# Designing a nanobody against a Sphingomonas S4 domain

Our target was an RNA-binding S4 domain-containing protein from Sphingomonas, possibly just one domain of it. The site was a patch of strands and adjoining loops, and the binder was a nanobody.

The target sequence: MADTTLRLDQFLCFARFARTRSIAQALIGEGHIRLDGRAIHKSSAQVKVGSVLGLPVGGQVRVVRVEAIPDRRGPAPEAQACYRDLV

The starting nanobody: EVQLVESGGGLVQPGGSLRLSCAASGFTLSNDLMSWVRQAPGKGLEWVSYIYLGDGFTNYADSVKGRFTISRDNSKNTLYLQMNSLRAEDTASYYCARISFEEGGKVVWGQGTLVTVSS

Numbering runs sequentially along each chain, with no antibody scheme. Every structure and every effect on binding was a computer's prediction, and none was measured. Each candidate was one mutation of the running best.

## 1. N59→L

We began in the binder's CDR2, where N59 had no lasting contact with the target. Relative to the running best, here the starting design, leucine seemed in the prediction to leave complex formation unaffected. It reached the target's V61, apparently to little benefit, and was set aside.

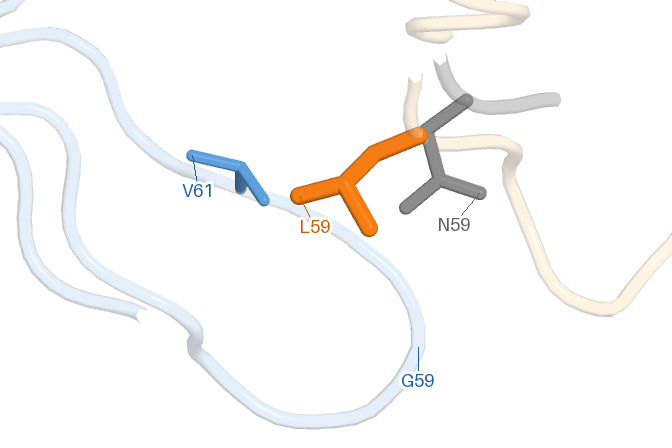
N59→L near the target's G59 and V61, with the old side chain gray, the new one orange and target residues blue. Dashes in these pictures mark polar contacts in a single prediction; the text goes by what most predictions agree on, which may be fewer bonds.

## 2. D55→S

Also in CDR2, D55 formed a salt bridge with the target's R34. Given serine there, the variant was expected to fall far short of the running best in binding. It could not be placed reliably, probably because a neutral hydroxyl cannot replace that charge pairing. We kept aspartate.

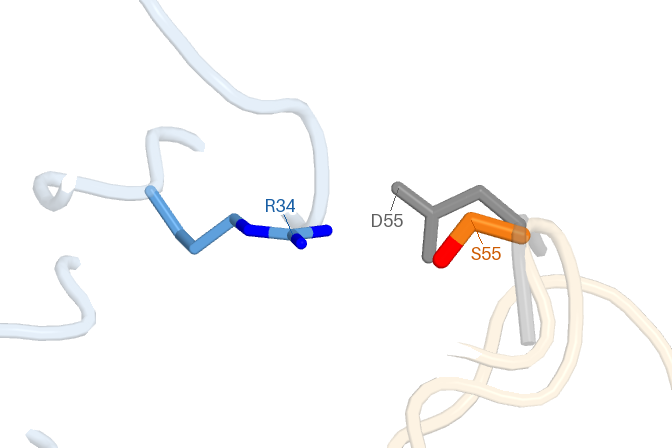
D55→S, laid onto the earlier pose, with the target's R34.

## 3. I99→Q

In CDR3, I99 lay against the target's V63, L86 and V87. The glutamine variant was predicted to associate much less readily than the running best. Its position was uncertain, but a polar amide would plausibly suit those greasy neighbors poorly. Isoleucine stayed.

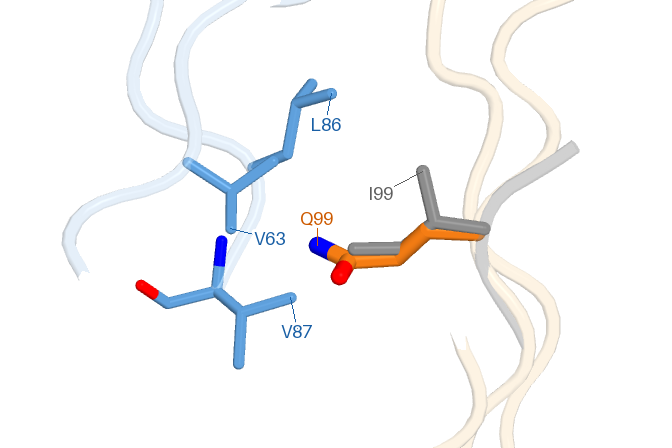
I99→Q, laid onto the earlier pose, with the target's V63, L86 and V87.

## 4. F101→N

Nearby in CDR3, F101 rested on the target's D36, G37 and V52. What asparagine did to predicted binding was reduce it. No dependable arrangement emerged, perhaps because a small polar group could not cover the same surface. We dropped it.

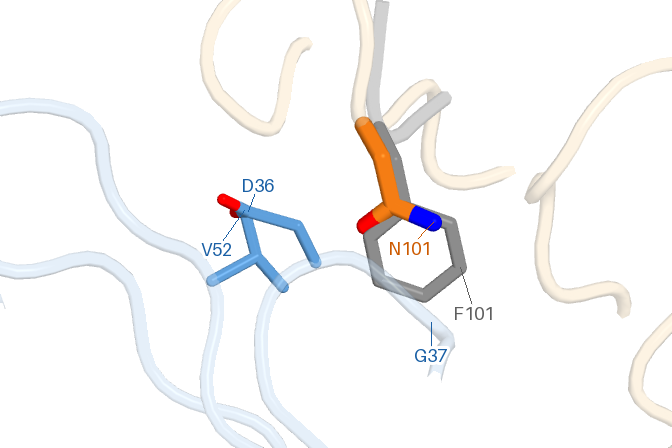
F101→N with the target's D36, G37 and V52.

## 5. F101→R

Next, the same ring, lying over the target's D36, G37 and V52, gave way to arginine. This was expected to weaken binding greatly. Again the complex was poorly defined. You might have hoped for pairing with the target's D36, but both replacements suggested a need for a flat, nonpolar face. Phenylalanine remained.

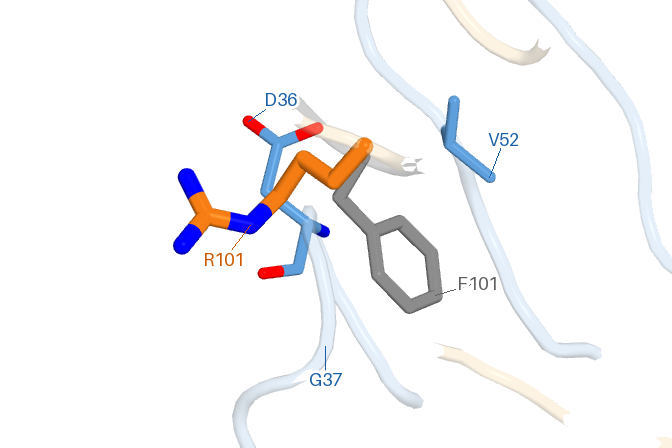
F101→R with the target's D36, G37 and V52.

## 6. V107→I

The binder's V107, in CDR3, touched the target's L86. For isoleucine, the computed verdict on binding was neutral. That contact persisted, while the binder's I99 lost the target's V63 and V87. The extra carbon apparently bought nothing overall, so valine stayed.

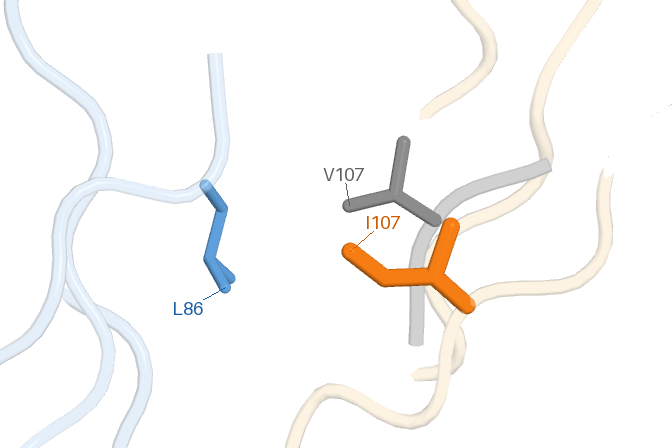
V107→I with the target's L86.

## 7. F57→R

Back in CDR2, F57 leaned on the target's R34. Relative to the running best, arginine seemed to disfavor the modelled complex. No trustworthy geometry came out, though repulsion between two arginines was a reasonable suspect. We kept the ring.

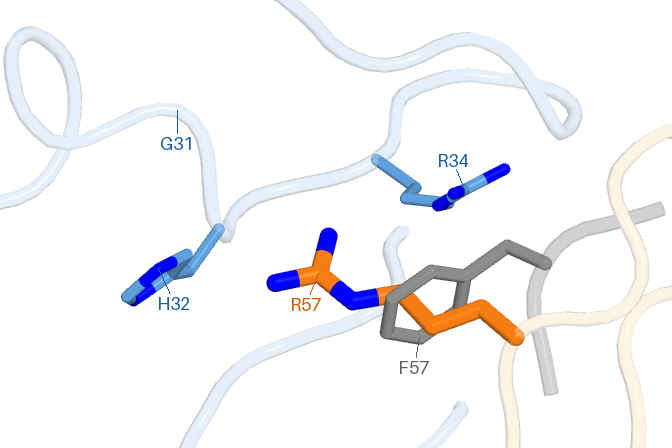
F57→R with the target's G31, H32 and R34.

## 8. G104→Q

In CDR3, G104 hydrogen-bonded to the target's R65 through the backbone. Given glutamine, the variant was expected to surpass the running best in binding.

The bond survived, and the new side chain met the target's G50, probably adding useful contact surface. Elsewhere, the binder's N59 reached the target's V61, while its I99 left the target's V63. This became the running best.

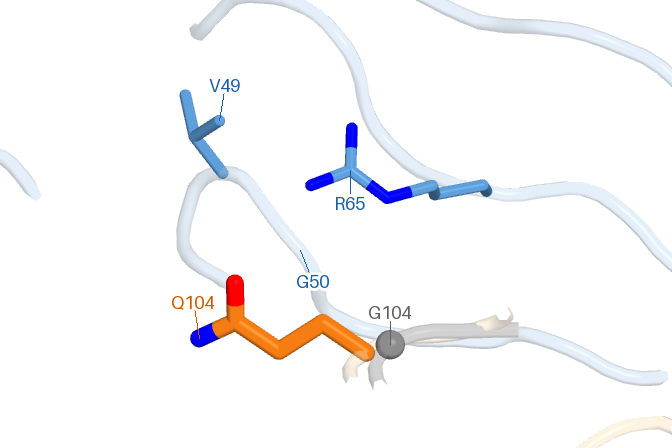
G104→Q with the target's V49, G50 and R65.

## 9. Y52→F

The binder's Y52, in CDR2, sat against the target's R34 and G37. With phenylalanine, which lacks the hydroxyl, the variant was predicted to associate less readily than the running best. The ring touched the same residues, so the contacts did not explain the loss. We retained tyrosine.

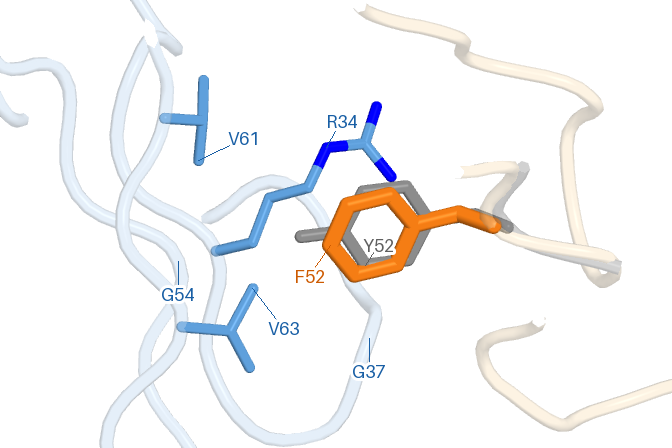
Y52→F with the target's R34, G37, G54, V61 and V63.

## 10. N59→L

We returned to the binder's N59, which now touched the target's V61. What leucine did to predicted binding this time was improve it.

It kept that contact, although the binder's I99 lost the target's L86. With Q104 present, position 59 already lay against the valine, where a hydrocarbon presumably fitted better than an amide. The running best now carried Q104 and L59.

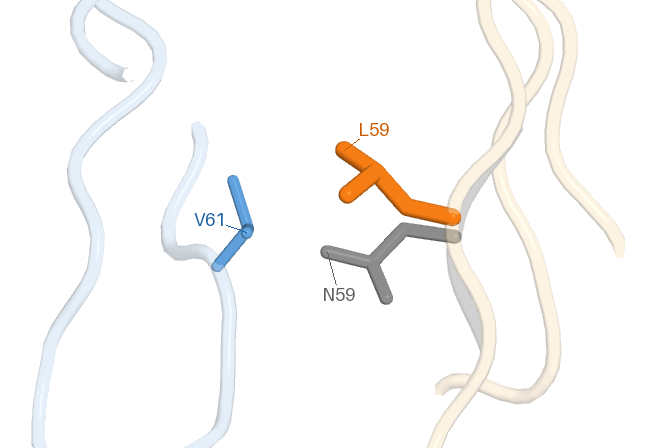
N59→L with the target's V61.

## 11. F57→I

Here isoleucine replaced the binder's F57, which lay along the target's R34. It was expected to leave binding about as it was. The new side chain only grazed R34, suggesting that the ring's contact mattered less than avoiding positive charge there. Phenylalanine stayed.

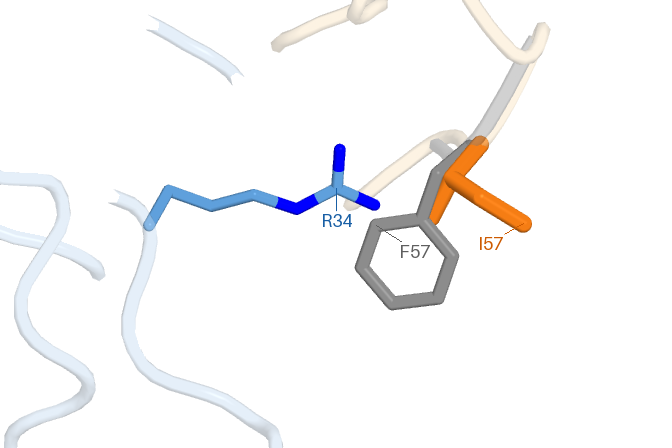
F57→I with the target's R34.

## 12. Y52→Q

The binder's Y52, still against the target's R34 and G37, was next changed to glutamine. The computed verdict was strongly destabilizing for binding.

Glutamine touched the target's G37 and hydrogen-bonded to its backbone, but gave up R34. The binder's Y50 also lost the target's V63 and V87. A hydrogen bond apparently could not pay for a missing ring, and we discarded the mutation.

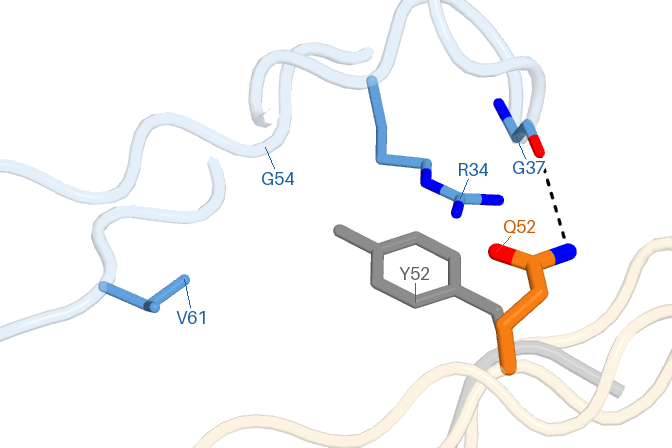
Y52→Q with the target's R34, G37, G54 and V61.

## 13. Y52→F

We tried phenylalanine again in place of the binder's Y52, which contacted the target's R34 and G37. Relative to the running best, it seemed to favor the modelled complex.

The nanobody shifted, and the ring now met the target's R34, P56 and V61. The binder's L33 moved from the target's V63 to V61, and its Y50 left the target's V63 and V87. Framework residue W47 gained the target's V87 and a backbone hydrogen bond to Q60.

Only the binder's L59 distinguished this from candidate 9, so the leucine may have enabled a fit that suited a wholly nonpolar ring. F52 joined the running best.

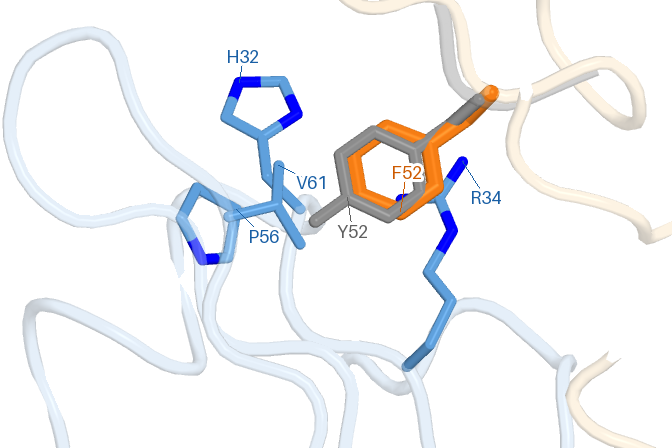
Y52→F, the old binder laid onto the new pose, with the target's H32, R34, P56 and V61.

## 14. S30→N

In CDR1, S30 had no persistent partner on the target. Given asparagine, the variant was expected to roughly equal the running best in binding. It found no partner either, which probably explained the result. We left serine in place.

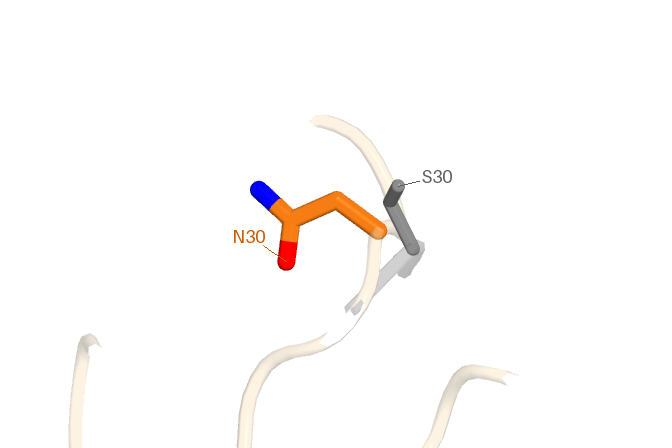
S30→N, with no target residue close enough to draw.

## 15. L29→F

Its neighbor L29 also stood clear of the target. The phenylalanine variant was predicted to associate about as readily as the running best. The larger side chain still made no lasting contact, so its bulk presumably had little to act on. Leucine stayed.

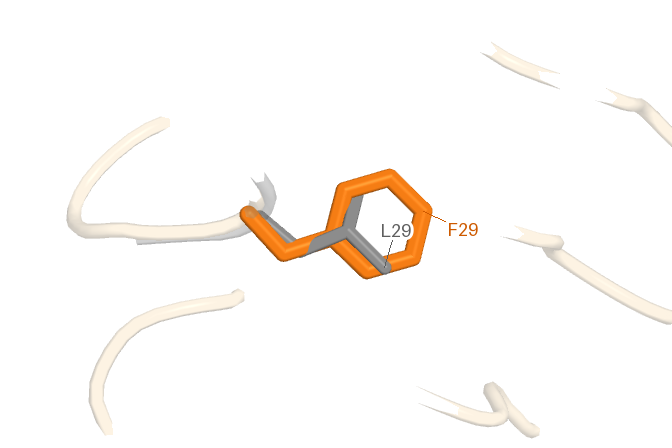
L29→F, with no target residue close enough to draw.

## 16. L33→G

Further along CDR1, L33 pressed against the target's V61. What glycine did to predicted binding was reduce it sharply.

That contact vanished and the nanobody shifted. The binder's W47 and Y50 lost their hydrogen bonds to the target's Q60, and W47 traded the target's V87 for V61. Despite other new contacts, leucine's bulk seemed necessary to support the fit, so we kept it.

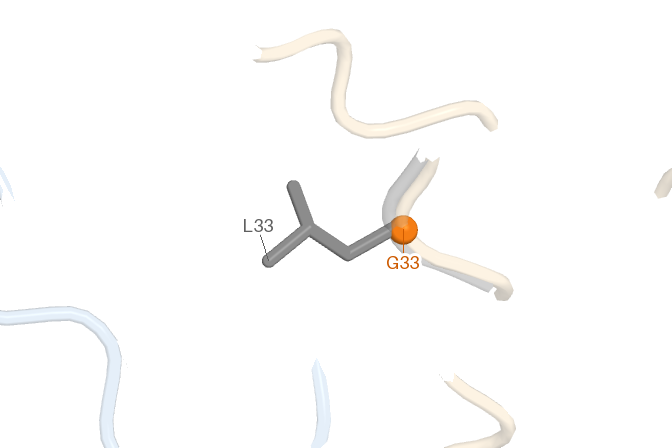
L33→G, the old binder laid onto the new pose, with no target residue close enough to draw.

## 17. F57→R

The binder's F57 by now rested on the target's H32 and P56. Arginine in its place was expected to weaken binding severely.

It lay against the target's R34, positive beside positive, and the nanobody moved. The binder's L33 slid from the target's V61 to V63, while its W47 lost the target's V87 and the backbone bond to Q60. Repulsion was the likely cause, consistent with the tolerance for uncharged isoleucine. We kept phenylalanine.

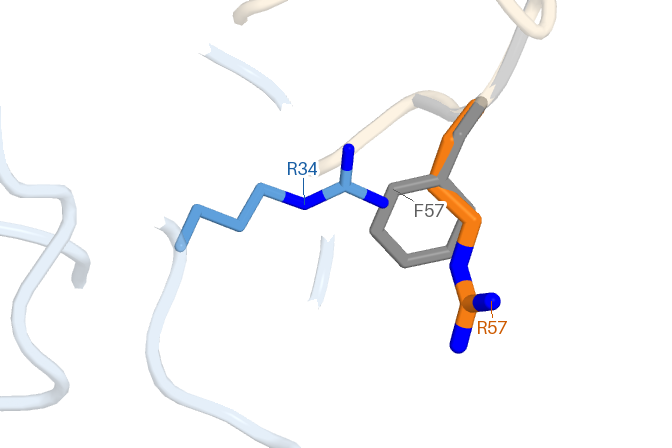
F57→R, the old binder laid onto the new pose, with the target's R34.

## What the predictions favored

The overall best was candidate 13, carrying G104→Q, N59→L and Y52→F. It was predicted to bind far better than the start, with a confidently modelled interface.

Its sequence: EVQLVESGGGLVQPGGSLRLSCAASGFTLSNDLMSWVRQAPGKGLEWVSYIFLGDGFTLYADSVKGRFTISRDNSKNTLYLQMNSLRAEDTASYYCARISFEEQGKVVWGQGTLVTVSS

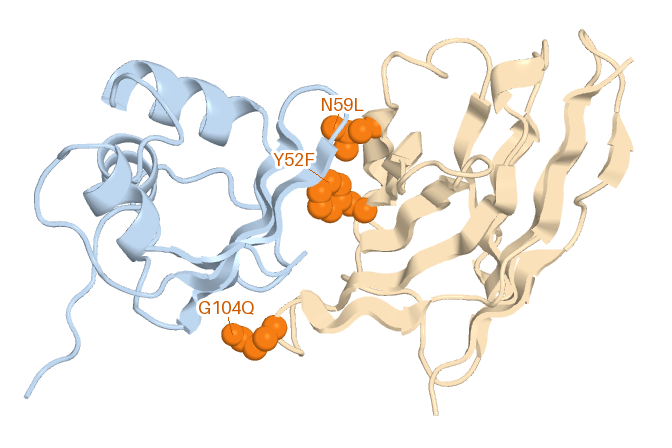
The final complex, target pale blue and binder pale orange, with side chains that differ from the start as orange spheres.

The predictions favored a largely nonpolar face with a few polar anchors. The binder's L33, F52 and L59 covered the target's P56, G59 and V61 between them. Its I99 met the target's V87, and its F101 spread over the target's R34, G37, G54 and V63. Position 52 did best with a ring, and phenylalanine beat tyrosine only once L59 was present.

For anchors, they favored an acid at binder position 55, paired with the target's R34, and glutamine at 104, hydrogen-bonded to the target's R65. The binder's W47 and Y50 also bonded to the target's Q60, though neither was mutated.

Mutations at binder positions 29, 30 and 107 offered no predicted gain. The things to avoid were positive charge at 57, loss of the acid at 55 or the bulk at 33, and polar replacements for the ring at 52 or the nonpolar side chains at 99 and 101.